A nanobody against the toxin RelE

A glutamate stands beside a patch of alanines on a helical face of our target, the addiction module toxin RelE from the Parcubacteria group. Every structure and outcome here comes from a prediction model and may not reflect real binding.

The target: MNMLNVVYYVRSADGISPIKEDLEKIKKDSIKAKIKAAIAHVAERNGRASYVISKNIRGFHFSEIRIKFPRNLYRVLYFIWRDRKLILLHMFVKQEGEETPVKELSAAEKRYADFISHANSY

The starting nanobody: QVQLQESGGGLVQPGGSLRLSCTASESLLRLYSMGWYRQISGKERELVARISIYFDFTDYSDSVKGRFTITRDNTKNTVYLQMNSLKRGDTAVYYCNARVFIGWDVSEIWGQGTQVTVSS

Predicted starting complex, target first:
């Protein structure tokens, strides 16, 4: 099976993964399953899924996976590490018609920088 | 544990058609993809077709594009491979494959295989 290894970002300060905690708080199993399936699909395509589900974010070191539901859009921010790992940084949900909050991109960028500071522990 | 049951193999003449079925013991909504691989005698197992359970993504090897179609029926926990315009080179054992989550990890489940023989 040729796919990227999916890995959660963890904070250098305490070893806790905020994105893993956010994912586990999702109560509806069908939502979790679709998000997992989207992540797996991107991992199977070495981070190069169609623009419908995944695209690069201009100006950042990470990309997004988009998981559409009737009224919500889940976005999972990730990057590829050394062509072997798909690092999950941040997840957020937006309602239909909402603009992407700059704070979500800033949070993911801080997590990316923290990852780089302790990448050997991955 | 998910188990896979294949059916639909057999003997067919060149130019003929067969339809393979693969039924999962659990709802397809707990899997993220299913597909078929084949092993031609003397060769390694190779992808034939794969379908996403939650999206409209399919993947085909170049050698079967335009001739084979993979579909799913979530109400029957079943994935089908329609094989048209069969050639002698399609003779192989066809294995159903499922990719499933165990927690957040990915695992593969394989069927027992079904023989497809294209011969006059």
């Amino acid at each position: 099976m040729n796919m990227l290894n999916v890995v959660y970002y963890v904070r250098s300060a305490d070893g806790i993964s905020p994105i893993k905690e956010d994912l586990e708080k999702i109560k509806k199993d069908s939502i979790k399953a679709k998000i997992k399936a989207a992540i797996a699909h991107v991992a199977e395509r070495n981070g190069r899924a169609s623009y419908v589900i995944s695209k690069n974010i201009r100006g950042f070191h990470f990309s997004e996976i988009r998981i559409k539901f009737p009224r919500n859009l889940y976005r999972v921010l990730y990057f590829i590490w050394r062509d072997r790992k798909l690092i999950l940084l941040h997840m957020f949900v937006k309602q239909e018609g909402e603009e992407t909050p700059v704070k979500e991109l800033s949070a993911a960028e801080k997590r990316y920088a923290d990852f780089i500071s302790h990448a050997n522990s991955y | 544990q998910v188990q896979l049951q294949e059916s639909g193999g057999g003997l067919v003449q060149p130019g003929g058609s067969l339809r393979l079925s693969c039924t999962a013991s659990e709802s397809l909504l707990r899997l993220y993809s299913m597909g078929w691989y084949r092993q031609i005698s003397g060769k390694e197992r190779e992808l034939v077709a794969r379908i996403s359970i939650y999206f409209d993504f399919t993947d085909y090897s170049d050698s079967v594009k335009g001739r084979f179609t993979i579909t799913r029926d979530n109400t029957k926990n079943t994935v089908y491979l329609q094989m048209n315009s069969l050639k002698r080179g399609d003779t192989a054992v066809y294995y159903c494959n499922a990719r499933v989550f165990i927690g957040w990890d990915v695992s593969e489940i394989w069927g027992q295989g079904t023989q497809v023989t294209v011969s006059s």

Residues are numbered sequentially along each chain, with no antibody scheme. Mutations are always in the binder, and each mutant is built on and compared with the reference, the best design so far.

1. Binder Y54 lies against target A33, K34 and A37, R99 touches target M1 and forms a salt bridge with E44, and F101 covers target K36, A37 and A40. Does Y54I+R99Y+F101L bind more tightly or more loosely? More loosely, by prediction. No reliable pose emerges, so the loss of rings and the loss of charge both remain suspects.

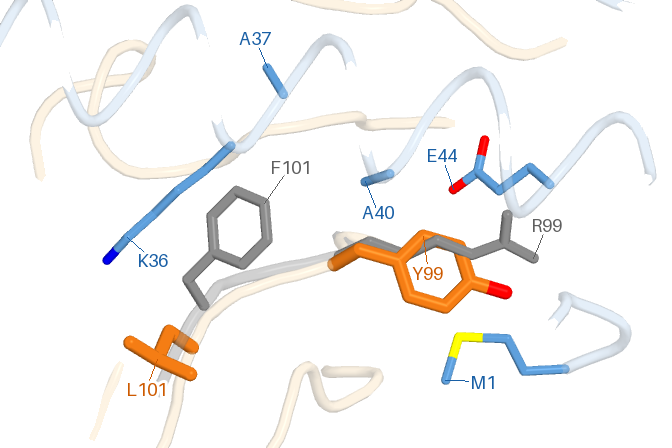
F101L and R99Y laid onto the earlier pose near target K36, A40 and E44, with old side chains gray, new ones orange and target residues blue. Each close-up shows one of several predicted models, with close polar atoms joined by dashes; the text counts only contacts that most of the models share.

2. Binder W104, in CDR3, rests on target Y8, L23 and K36, while E108 touches target M1 and D59 grazes target R45. Would D59W+W104E+E108L hurt the grip? Yes, predicted binding weakens greatly. The binder cannot be placed with confidence. A carboxylate plausibly suits the tryptophan's greasy surroundings poorly, though the other mutations may contribute.

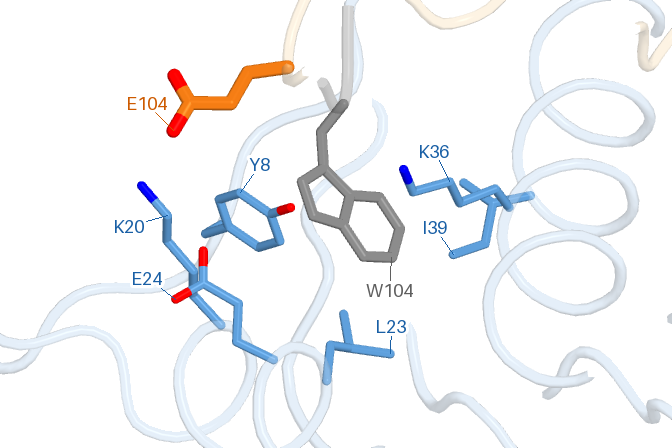
W104E laid onto the earlier pose near target Y8, L23 and K36.

3. Binder S33 brushes target E44, and F55, in CDR2, sits on target K34, A37, A38 and I53. Does S33T+F55W help, hurt or make no difference? It is predicted to be about neutral, so the reference stays. T33 makes no lasting contact and W55 keeps the same partners, suggesting room for a larger ring without evident benefit.

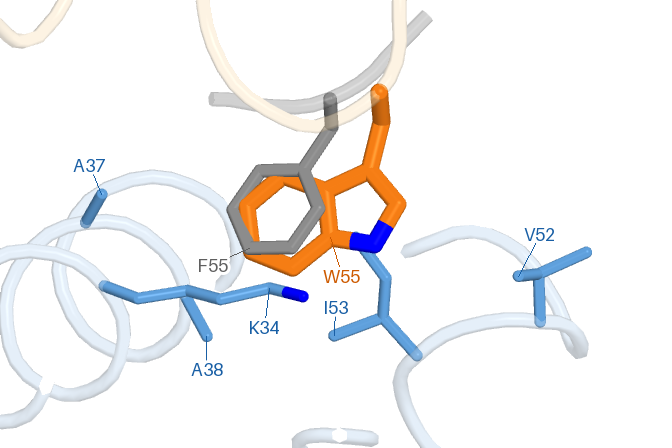
F55W beside target K34, A37, A38 and I53.

4. Binder F101 covers target K36, A37 and A40, and E108 meets target M1. What should we expect of F101I+E108W? Binding is likely impaired. The pose is uncertain, but branched isoleucine may cover the helix less well than a flat ring.

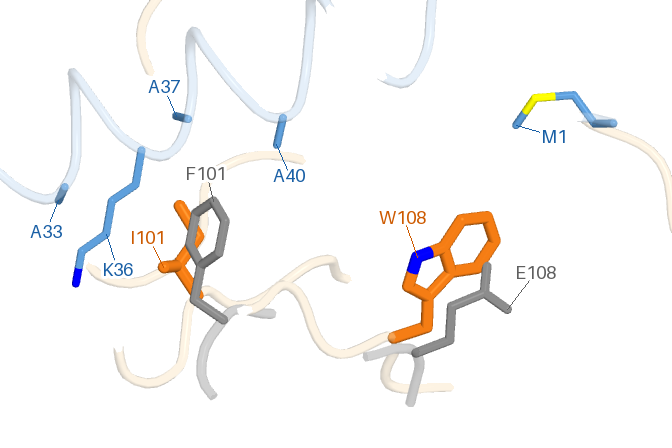
F101I and E108W near target M1, K36, A37 and A40.

5. Binder Y54 lies on target A33, K34 and A37, while S33 and D59 only skim target E44 and R45, respectively. Does S33R+Y54N+D59L retain, exceed or fall short of the reference's binding? It roughly retains it in the model, and the reference stays. The pose is different: R33 meets target M3, N54 grazes target A40 and E44, and L59 grazes target M1 and N2. The tie therefore says little about the original contacts.

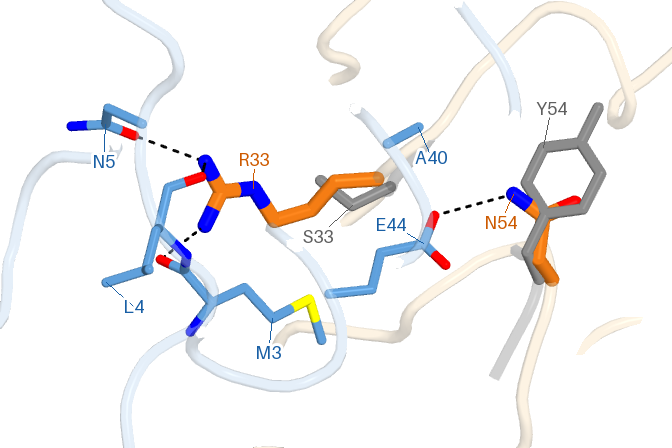
Y54N and S33R near target M3, A40 and E44, with the old binder laid onto the new pose.

6. Binder L29 just reaches target A33, while Y54 and F101 both lie on the helix around target A37. Is L29A+Y54L+F101M tighter or looser? Looser, the model predicts. No dependable pose is found. Hydrophobicity alone may not replace the rings, but these mutations cannot be judged separately.

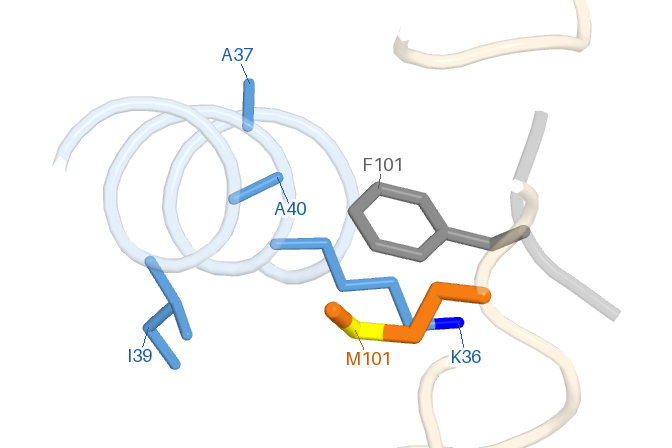
F101M beside target K36, A37, I39 and A40.

7. Binder D56 has no stable contact, R99 pairs with target E44, and F101 covers target K36, A37 and A40. Would D56P+R99F+F101W loosen the hold? No, predicted binding improves, and this becomes the reference. In a shifted pose, W101 lies on target K36 and I39, F99 touches target M3, and P56 still has no steady partner. Binder W104 gains a hydrogen bond to the target's L23 backbone, and binder D105 pairs with target K20. A better seated CDR3 may outweigh the lost E44 salt bridge.

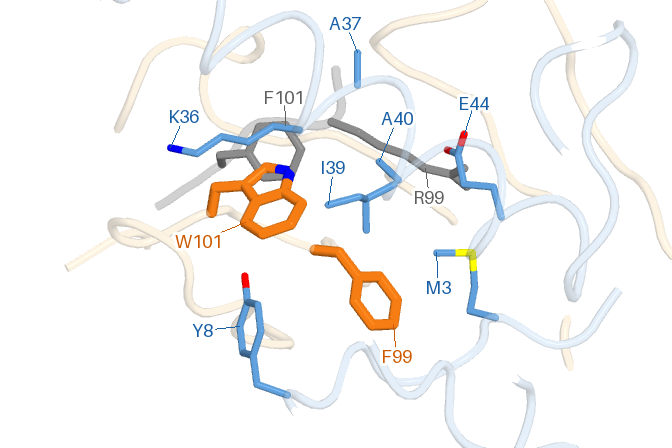
F101W and R99F near target M3, K36, I39 and E44.

8. Binder Y32 now touches target A40, and F57 touches target H41. Is Y32D+F57H helpful, harmful or neutral? Very harmful, by prediction. With no trustworthy pose, we can only infer that aspartate may sit badly near a nonpolar patch and the like charge of target E44.

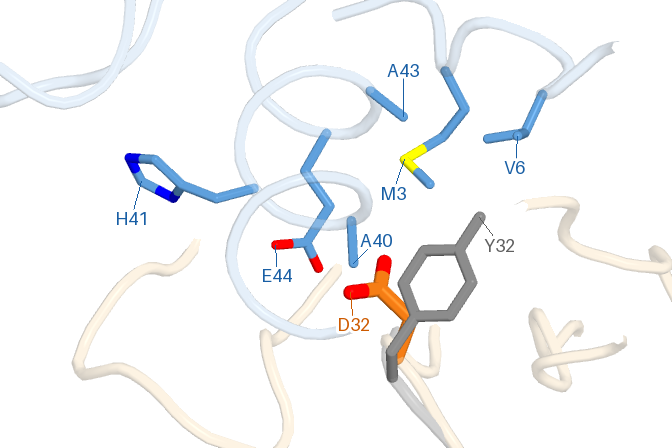
Y32D laid onto the earlier pose near target A40, H41 and E44.

9. Binder S33 hydrogen bonds to target E44, F57 touches target H41, and W104 nestles among target L23, E24, K32, I35 and K36. What is the outlook for S33T+F57R+W104L? Binding is likely much impaired. No pose is convincing. Since S33T appeared in a neutral mutant, the lost rings are the likelier cause.

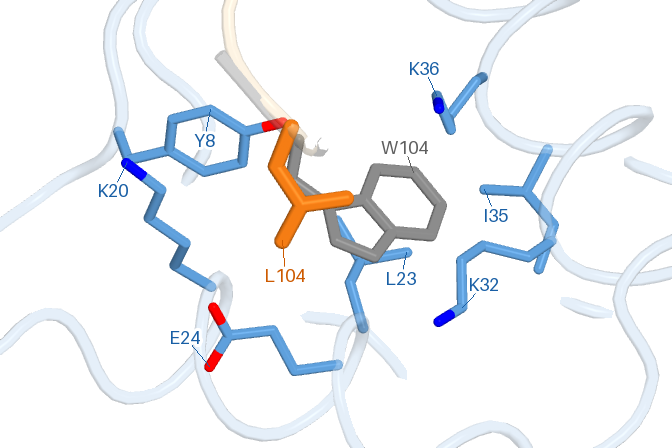
W104L among target Y8, L23, E24, K32, I35 and K36.

10. Binder Y32 touches target A40, and F99 touches target M3. Does Y32V+F99R match, surpass or trail the reference? It far surpasses it in predicted binding and becomes the reference. The pose shifts, V32 keeps the A40 contact, and R99 restores the salt bridge to target E44 while still touching M3. Binder W101 now hydrogen bonds to the target's K36 backbone. The charge pair is an attractive explanation, although valine may share the credit.

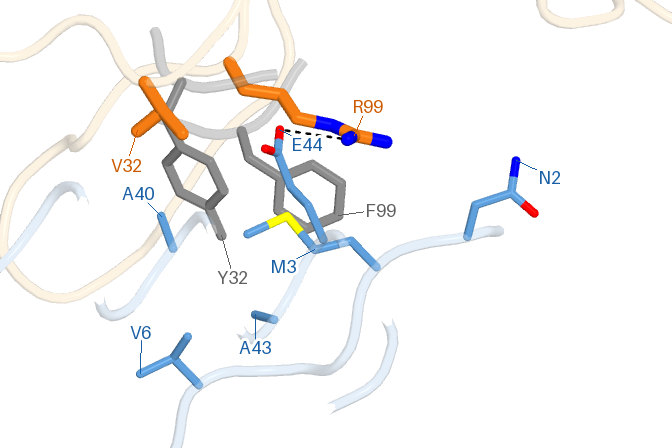
Y32V and F99R near target M3, A40 and E44.

11. Binder V32, in CDR1, touches target A40. Does V32F tighten or loosen binding? It is predicted to tighten it, and this mutant takes over as the reference. F32 spreads across target A37, A40 and E44, and binder R50 gains a salt bridge to E44. The short alanine side chains probably leave a surface that a ring covers better than valine does.

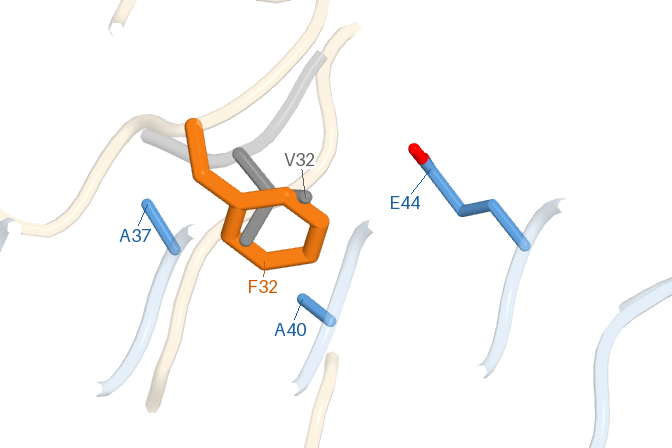
V32F beside target A37, A40 and E44.

12. Binder R50, in CDR2, forms a salt bridge with target E44. Would R50Y weaken the grip? Yes, severely, in the model. Y50 packs against E44 and hydrogen bonds to it, but the pose shifts and binder S33 loses its own bond to that glutamate. A neutral donor apparently cannot replace the positive charge here.

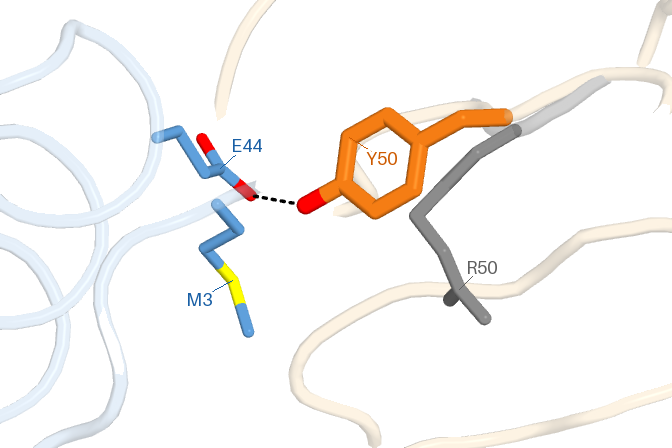
R50Y near target M3 and E44, with the old binder laid onto the new pose.

13. Binder F55 sits on target K34, A37, A38 and I53, G103 bonds through its backbone to target K36, and E108 touches target M1. Does F55Y+G103F+E108W help, hurt or change little? It is predicted to hurt. As the pose shifts, Y55 trades target K34 and A38 for H41, F103 keeps the backbone bond, and W108 adds target M3. The extra bulk may displace the binder, but no single mutation can be blamed.

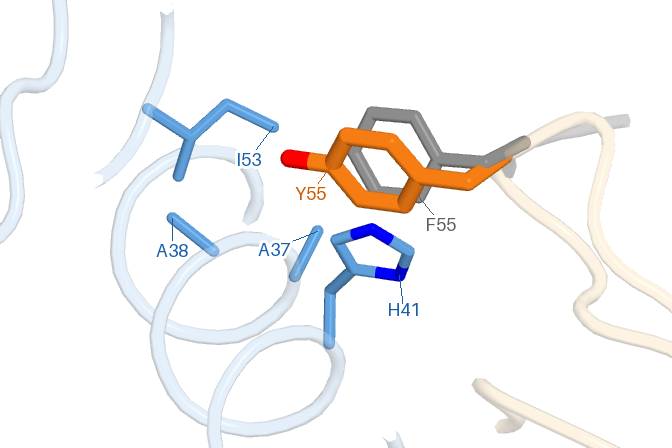
F55Y near target A37, A38, H41 and I53, with the old binder laid onto the new pose.

14. Binder W101 touches target V6, K36 and A40 and hydrogen bonds to the K36 backbone. What do we expect from W101F? Binding is likely impaired. The pose shifts, and F101 keeps K36 and A40 but loses V6 and the hydrogen bond. This lone mutation suggests that the indole's reach and NH group matter, which fits the poor showing of mutants with leucine, isoleucine or methionine here.

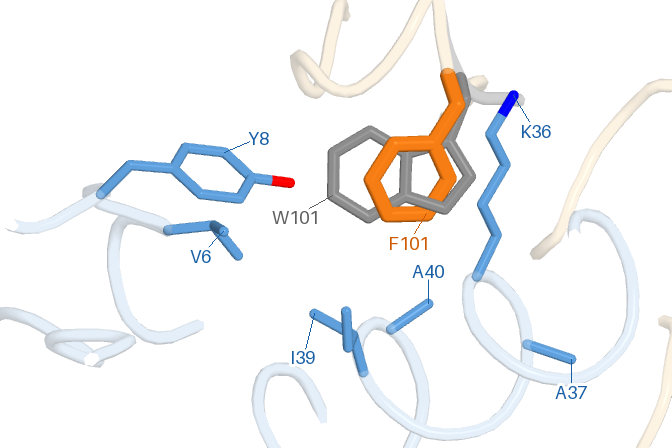
W101F beside target V6, K36 and A40.

15. Binder F32 spans target A37, A40 and E44, and R99 touches target M3 and pairs with E44. Does F32Y+R99H keep, exceed or fall short of the reference's binding? It falls far short, by prediction. In a shifted pose, Y32 moves to target A33, K36 and A37, while H99 offers E44 a hydrogen bond in place of the salt bridge. Mostly uncharged histidine is probably a weaker partner, and the tyrosine hydroxyl may add to the cost.

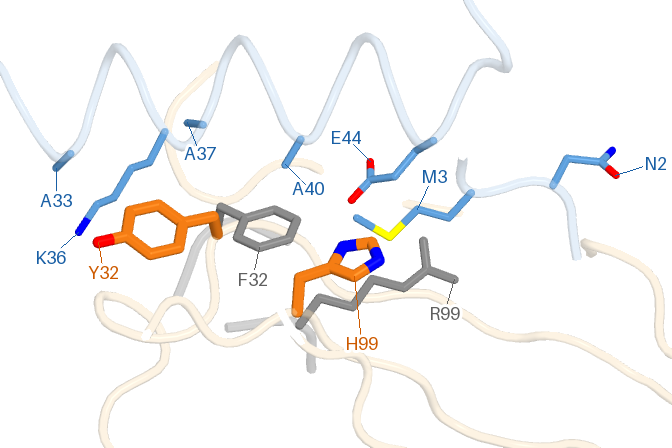
R99H and F32Y near target M3, A33, K36, A37 and E44.

16. Binder F57 touches target H41, S50 and I53, D59 forms a salt bridge with target R45, and E108 touches target M1. Is F57W+D59W+E108K tighter or looser? Much looser, the model predicts. The pose shifts, with W57 moving to target E44 and R45, W59 to target M1, and K108 hardly reaching target N5. Losing both the charge pair and the ring's original seat could explain the drop.

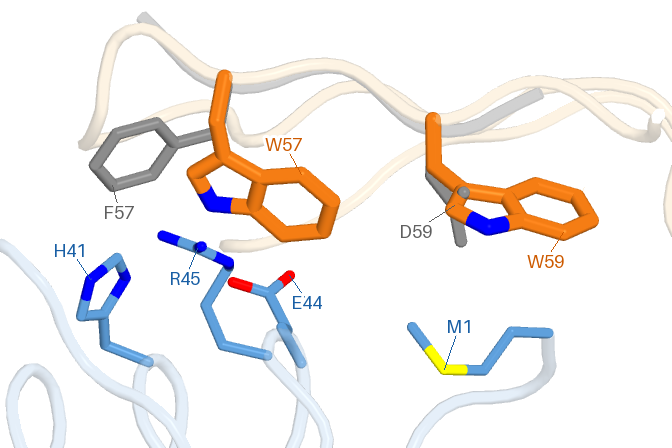
F57W and D59W near target M1, H41, E44 and R45, with the old binder laid onto the new pose.

The best design overall is mutant 11, which amounts to Y32F+D56P+F101W. It has a confidently modelled interface and is predicted to bind far better than the start.

Its sequence: QVQLQESGGGLVQPGGSLRLSCTASESLLRLFSMGWYRQISGKERELVARISIYFPFTDYSDSVKGRFTITRDNTKNTVYLQMNSLKRGDTAVYYCNARVWIGWDVSEIWGQGTQVTVSS

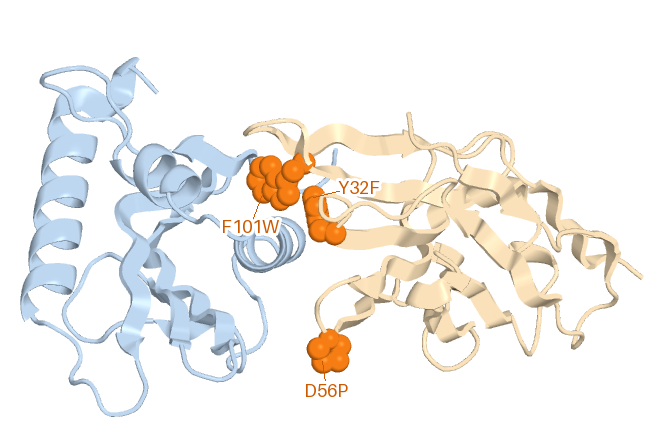
The final complex, with the target pale blue, the binder pale orange and the side chains that differ from the start as orange spheres.

So what does this target want? The predictions favor arginines at binder positions 50 and 99 to pair with target E44, with binder S33 adding a hydrogen bond. Along the alanine-rich helix they favor aromatic rings, especially phenylalanine at binder position 32 and tryptophan at 101, which also bonds to the target's K36 backbone.

With less certainty, since they only ever changed alongside other positions, the predictions favor keeping binder W104 against target Y8 and L23, the rings of binder Y54, F55 and F57 along the helix, and binder D59 opposite target R45. P56 is carried forward with no demonstrated role. The models argue against swapping either arginine for a neutral residue in this design, shrinking the tryptophans, placing acids on the nonpolar patches, or adding several bulky side chains at once.